The target was a thioredoxin family protein from Succinivibrionaceae.

Target sequence: MSLAINSAADFEREVLGATGQVFAFFTAKWCPYCRIQVPRIEELASKLNFTLDMVDVDAAAGVDDRYDVQTIPSLLVFKEGKLCAREMVAYMQPHELEQWVQAQL

Starting minibinder sequence: QVSLAKKIKRIRKALEQITEQLLRLPDGDDPDEREELLANYRELFRALAEFKKQRRRAKRRRRRRRRR

Predicted starting complex, target first:
């Protein structure tokens, strides 16, 4: 289950305003490594049934800077609107990505 | 004179090239090379964020001038 975040307002509403846990996946259209990791994280969200929000750093201007996101793709985990965990996931193999995600559930 | 748009495009291309190099590294091999590539990536990404801020600032100033 995934939702596209294309503005700072969407981020406020869907990520910070969400009840429960949200995995915010920071991505961009110009990022080839994101294209490889997107299908992997989407499959994990379906398999493990967690909320995944896809944050486009160009469309949601300023959100990446607000959270000091220095690489993409990066995965930031929010619980009740609070940042609880983060990781750069660009170079992770599928098993590493799954292990990291499971540790946050 | 290189515009902010061109600077942003150049940095995005450089970030793409580093990403392609990271994709070509064998898993678990050459951890020093991977960390060097990631360090360069982080530096360029920070620079990109700064140019994007400058572009937003310049856009606001142009809007204010048009009002006059």
């Amino acid at each position: 289950m995934s939702l596209a975040i294309n503005s700072a307002a969407d981020f406020e509403r869907e990520v910070l305003g969400a009840t429960g846990q949200v995995f915010a996946f920071f991505t961009a259209k110009w990022c080839p490594y994101c294209r490889i990791q997107v299908p992997r994280i989407e499959e994990l969200a379906s398999k493990l049934n967690f909320t995944l929000d896809m944050v486009d750093v160009d469309a949601a201007a300023g959100v990446d800077d607000r959270y000091d996101v220095q690489t993409i793709p990066s995965l930031l985990v929010f619980k009740e609107g609070k940042l609880c965990a983060r990781e750069m996931v660009a170079y992770m193999q599928p098993h590493e990505l799954e292990q990291w995600v499971q540790a946050q559930l | 004179q290189v515009s902010l748009a061109k600077k942003i495009k150049r940095i995005r291309k450089a970030l793409e090239q580093i990403t392609e190099q990271l994709l070509r590294l064998p898993d678990g091999d050459d951890p020093d090379e991977r960390e060097e590539l990631l360090a360069n990536y982080r530096e360029l990404f920070r620079a990109l964020a700064e140019f994007k801020k400058q572009r937003r600032r310049a856009k606001r100033r142009r809007r204010r001038r048009r009002r006059r």

All structures and binding outcomes described here were predicted from models of the complex, not measured.

The first variant carried arginine in place of Glu16 and alanine in place of Leu23, both in the binder's first helix, and was predicted to be damaging. One mutation reversed a charge and the other trimmed a hydrophobic side chain. Neither this variant nor the starting design could be placed reliably on the target, so no contact explained the result. The starting design remained the parent sequence.

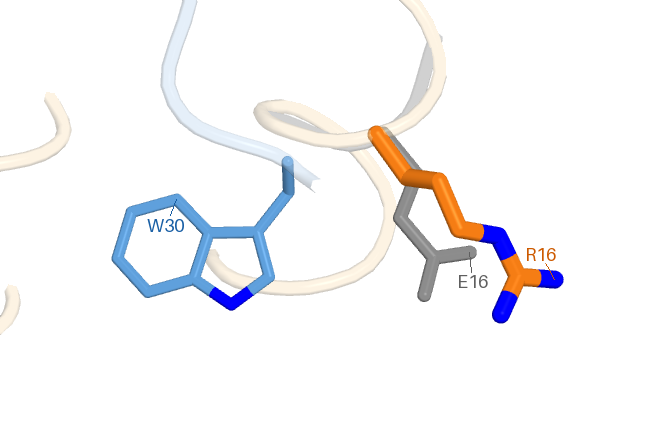
Arginine in place of binder Glu16 near target Trp30, with the old binder laid onto the new pose; old side chains are gray, new ones orange and target residues blue. Here and below, any dashes link polar atoms that lie close in one sampled model; the description keeps to bonds found in a majority of the models.

Lysine in place of Arg12, in the first helix, was predicted to be tolerated. The exchange preserved a long, positively charged side chain and left the binding mode unresolved. It was not carried forward.

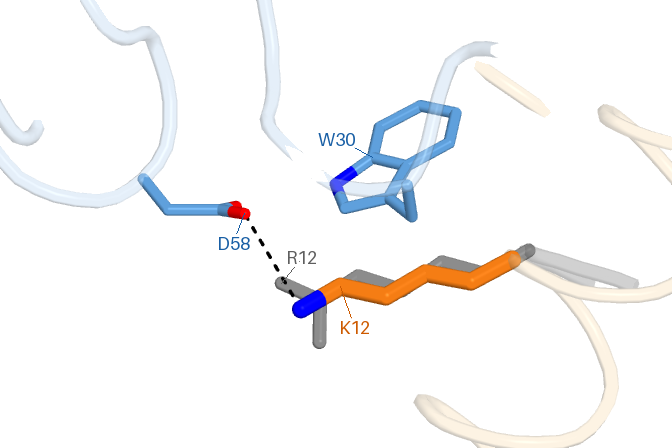
Lysine in place of binder Arg12, with target Trp30 and Asp58.

In the second helix, leucine in place of Tyr41 was predicted to be damaging. Leucine offered hydrophobic surface without tyrosine's ring or hydroxyl, but with the binder's placement uncertain, the loss could not be traced to either feature. The parent sequence kept its tyrosine.

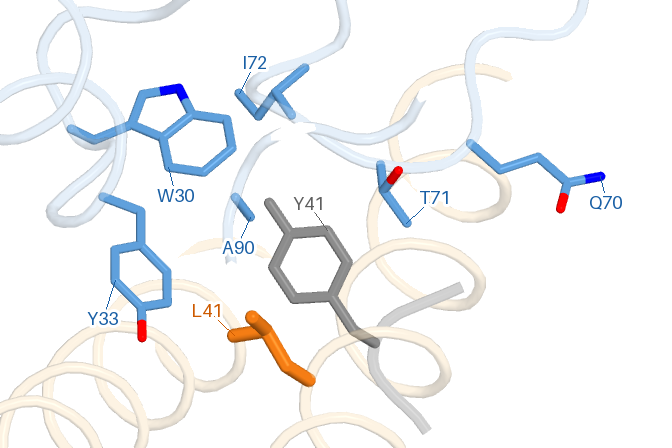
Leucine in place of binder Tyr41, with target Trp30, Tyr33, Gln70, Thr71, Ile72 and Ala90.

A variant with asparagine in place of Asp27, in the binder's loop, and glutamine in place of Arg56, in its second helix, was predicted to be neutral. Removing one charge of each sign preserved the net charge and produced no well-defined complex. Neither mutation was retained.

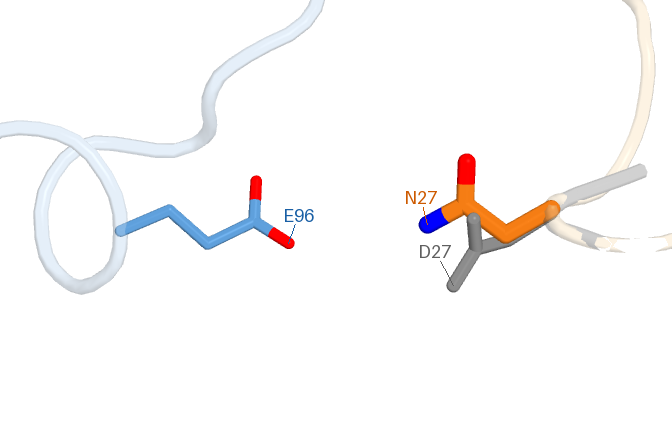
Asparagine in place of binder Asp27 near target Glu96, with the old binder laid onto the new pose.

Phenylalanine in place of Arg42, in the second helix, was predicted to be damaging and was discarded. An aromatic ring can strengthen an interface when it meets a complementary surface, but the models gave no dependable arrangement in which to look for one.

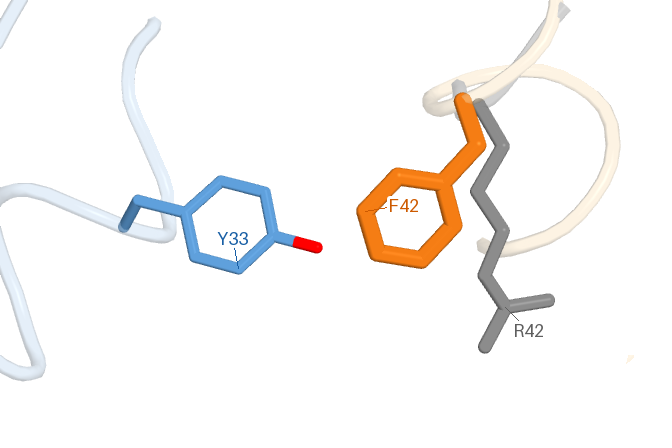
Phenylalanine in place of binder Arg42 near target Tyr33, with the old binder laid onto the new pose.

Damage was also predicted for arginine in place of Tyr41 together with glutamine in place of Arg42. The pair removed an aromatic ring and moved a positive charge one position along the binder. The complex remained undefined, the two effects could not be separated, and the parent sequence stood.

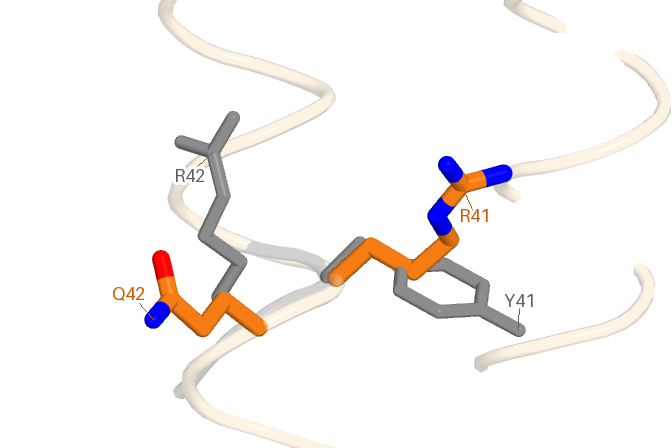
Arginine and glutamine in place of binder Tyr41 and Arg42, with no target residue close enough to be drawn.

On its own, glutamine in place of Tyr41 was predicted to be damaging. Both an aliphatic and a polar replacement had now fared worse than tyrosine, which suggested that its ring or hydroxyl mattered, although no trustworthy contacts showed how. Tyr41 again stayed.

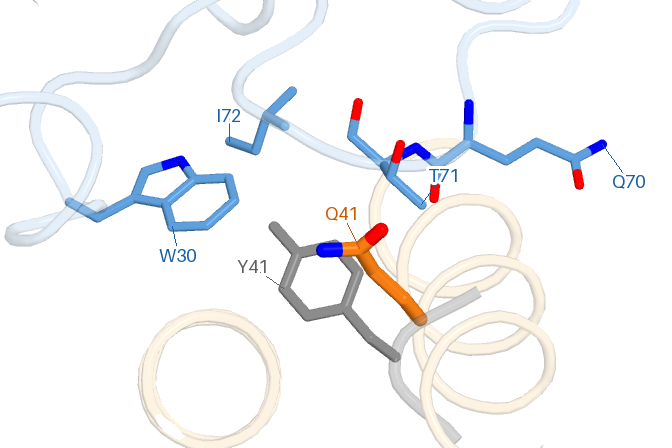
Glutamine in place of binder Tyr41, with target Trp30, Gln70, Thr71 and Ile72.

The next variant combined serine in place of Glu16 with isoleucine in place of Ala49 and was predicted to be highly advantageous. The binder now took up a well-defined position. In its first helix, Ser16 formed a hydrogen bond to the backbone of target Trp30 and rested against target Pro32. In its second, Ile49 lay against target Asp64 and Asp65.

A short hydroxyl side chain plausibly fitted close to the target backbone, where glutamate would have been bulky and costly to desolvate, while isoleucine offered more packing surface than alanine. Because the mutations arrived together, neither could be given sole credit. Both entered the parent sequence.

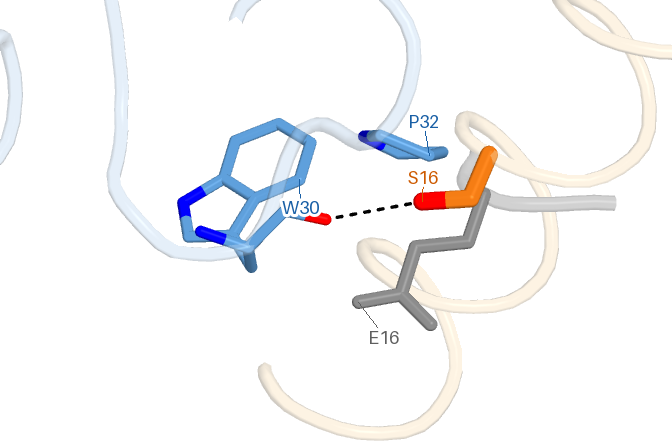
Serine in place of binder Glu16, with target Trp30 and Pro32.

Against this new parent sequence, glutamine in place of Ser16 with tryptophan in place of Tyr41 was predicted to be severely damaging. Ser16 had bonded to the backbone of target Trp30, while Tyr41 had contacted target Thr71 and hydrogen-bonded to the backbone of target Ile72. With both side chains enlarged, the binder no longer had a reliable placement, perhaps because one or both sites lacked room. The variant was dropped.

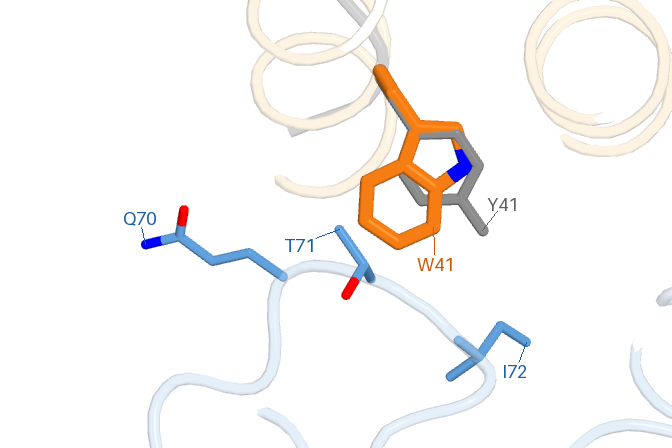
Tryptophan in place of binder Tyr41, with target Gln70, Thr71 and Ile72, the variant laid onto the earlier design's pose.

Threonine in place of Arg12 was, by itself, predicted to be highly damaging. The binder's arginine had lain against target Trp30 and formed a salt bridge with target Asp58, and without it the complex became ill-defined. Short, uncharged threonine probably could supply neither the packing nor the ion pair. The earlier tolerance of lysine was consistent with a need for length and charge, though that comparison involved no defined interface. Arg12 was kept.

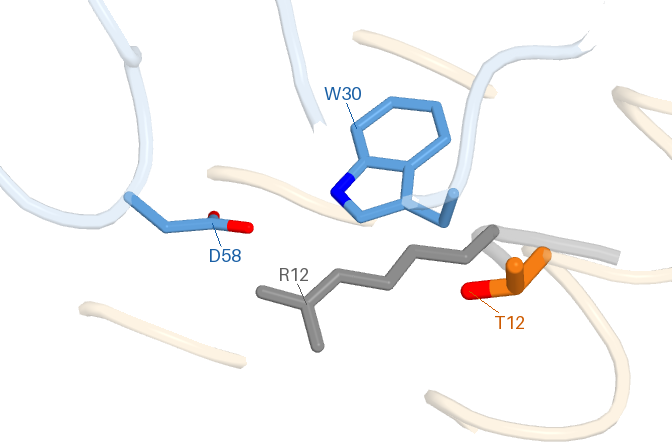
Threonine in place of binder Arg12, with target Trp30 and Asp58.

Tyrosine in place of Leu23, paired with tryptophan in place of Phe45, was predicted to be strongly damaging. Leu23 had touched target Tyr33, and Phe45, in the second helix, had nestled against Val69, Gln70 and Ile72 in a target loop. The variant had no settled binding mode and was rejected. Either larger side chain might have overfilled its site, since added hydrophobic surface helps only where its shape fits.

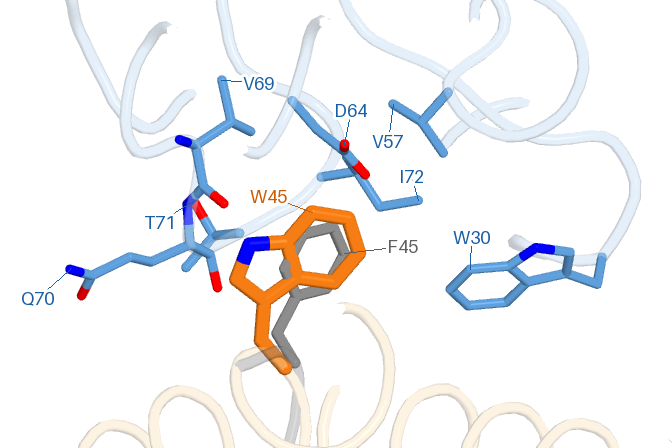
Tryptophan in place of binder Phe45, with target residues including Val69, Gln70 and Ile72, the variant laid onto the earlier design's pose.

For glutamine in place of Tyr41 with serine in place of Phe45, the prediction was again one of severe damage. These two binder rings, a helical turn apart, had together covered the target loop from Val69 to Ile72. Smaller polar residues presumably left that surface poorly packed, and the binder's position became uncertain. The parent sequence retained both rings.

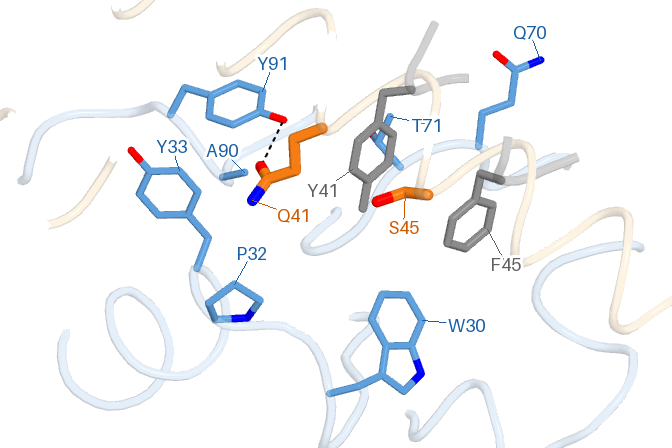
Serine in place of binder Phe45 and glutamine in place of Tyr41, with target residues including Trp30, Tyr33, Gln70 and Thr71.

A variant bearing methionine in place of Arg34 and threonine in place of Ile49, both in the second helix, was predicted to be damaging. Met34 contacted target Tyr91 as arginine had, whereas Thr49 still met target Asp65 but no longer Asp64. Nearby, binder Lys52 lost its salt bridge to Asp64 and its hydrogen bond to the backbone of target Val57. Isoleucine's bulk may therefore have helped seat this stretch of helix, although an effect of Met34 could not be excluded. Neither mutation was adopted.

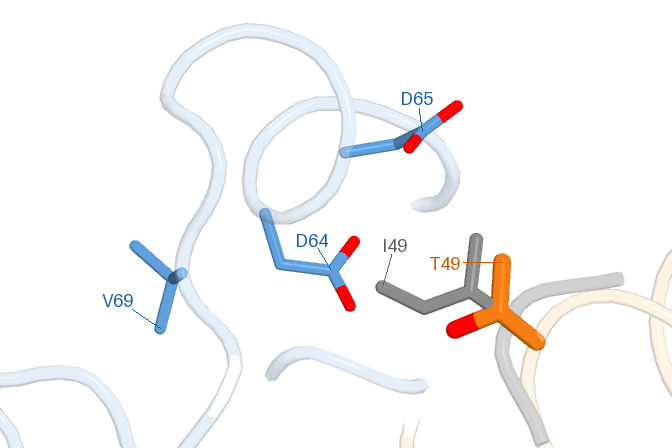
Threonine in place of binder Ile49, with target Asp64, Asp65 and Val69.

Glutamine in place of Thr19, in the first helix, was predicted to be strongly advantageous. Threonine had touched only target Tyr33. Glutamine lay against target Pro32 and Tyr33 and formed hydrogen bonds to target Tyr91 and the backbones of Tyr33 and Ile72. Its greater length apparently brought an amide, which can both donate and accept hydrogen bonds, to polar groups beyond threonine's reach.

The surrounding contacts shifted too. Binder Leu22 now met target Tyr33, and binder Leu23 gained a contact with target Ile36 and a hydrogen bond from its own backbone to Tyr33. In exchange, binder Arg34 and Leu38 parted from target Tyr91 and Met88, respectively, and binder Tyr41 lost its bond to the Ile72 backbone. This variant became the parent sequence.

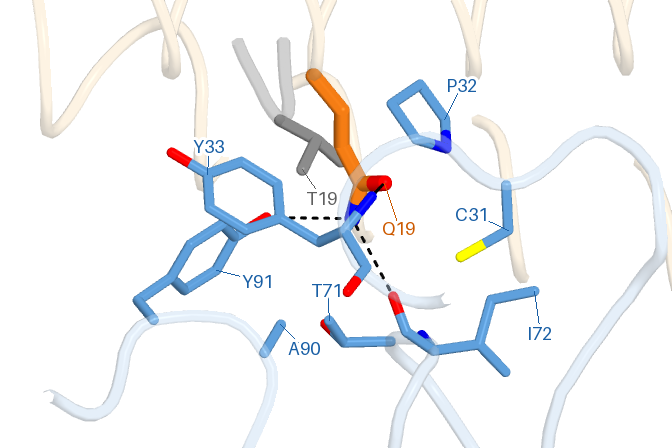
Glutamine in place of binder Thr19, with target residues including Pro32, Tyr33, Ile72 and Tyr91.

Methionine in place of Gln19 was predicted to be severely damaging. It contacted target Tyr33 and Ala90 but made none of glutamine's hydrogen bonds. Binder Glu20 separated from target Pro32, and target Tyr33 lost its contact with Leu22 and its bond to the Leu23 backbone. Binder Tyr41 regained its bond to Ile72, and binder Leu23 and Arg42 reached target Tyr91 and Gln70, respectively, but these gains did not compensate. Since methionine and glutamine are similar in length, the comparison suggested that the amide was the important feature. Gln19 was retained.

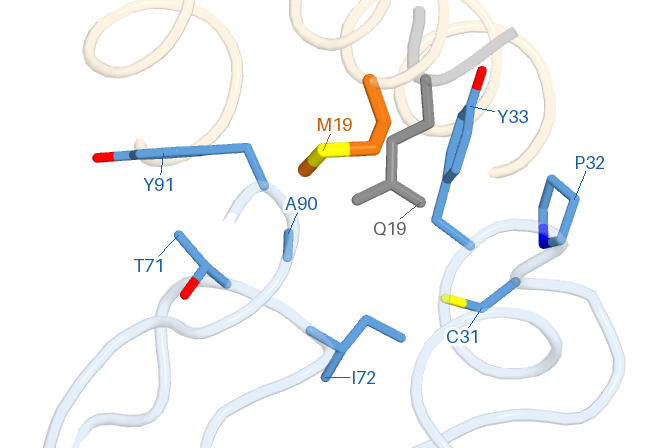
Methionine in place of binder Gln19, with target residues including Pro32, Tyr33, Ile72, Ala90 and Tyr91.

Glutamate in place of Pro26, in the loop, and glutamine in place of Glu50, in the second helix, were together predicted to be tolerated. Neither binder position touched the target consistently before or after mutation, which probably explained the lack of effect. The parent sequence was unchanged.

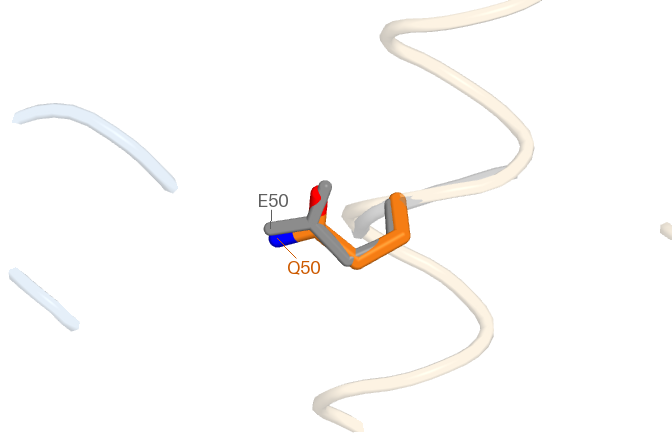
Glutamine in place of binder Glu50, with no target residue close enough to be drawn.

The best design overall carried serine in place of Glu16, glutamine in place of Thr19 and isoleucine in place of Ala49. It was predicted to bind far better than the starting design, through a confidently modeled interface.

Final sequence: QVSLAKKIKRIRKALSQIQEQLLRLPDGDDPDEREELLANYRELFRALIEFKKQRRRAKRRRRRRRRR

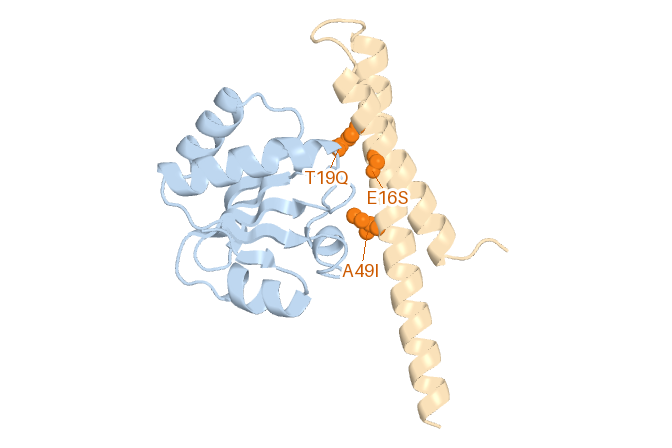
The final complex, with the target in pale blue, the binder in pale orange and side chains that differ from the start as orange spheres.

Against this target, the predictions favored a binder that combined close packing with hydrogen bonds to the target's backbone. On the first helix, they favored a long cationic residue at position 12 for target Trp30 and Asp58, a small hydroxyl side chain at 16 beside Trp30 and Pro32, and glutamine at 19 to link Tyr33, Ile72 and Tyr91. Leucines at 15, 22 and 23 lay against the target's aromatic residues. On the second helix, the favored design set Tyr41 and Phe45 against the target loop from Val69 to Ile72, and a bulky aliphatic residue at 49 against Asp64 and Asp65. Binder Arg46, Lys52 and Lys53 paired with target aspartates, though they were never varied.

The predictions disfavored a short, neutral residue at 12, loss of the amide at 19 and every replacement tried at 41. Less certainly, because the evidence came from paired mutations, they also disfavored long side chains at 16, changes of size at 23 or 45, and a smaller, polar residue at 49.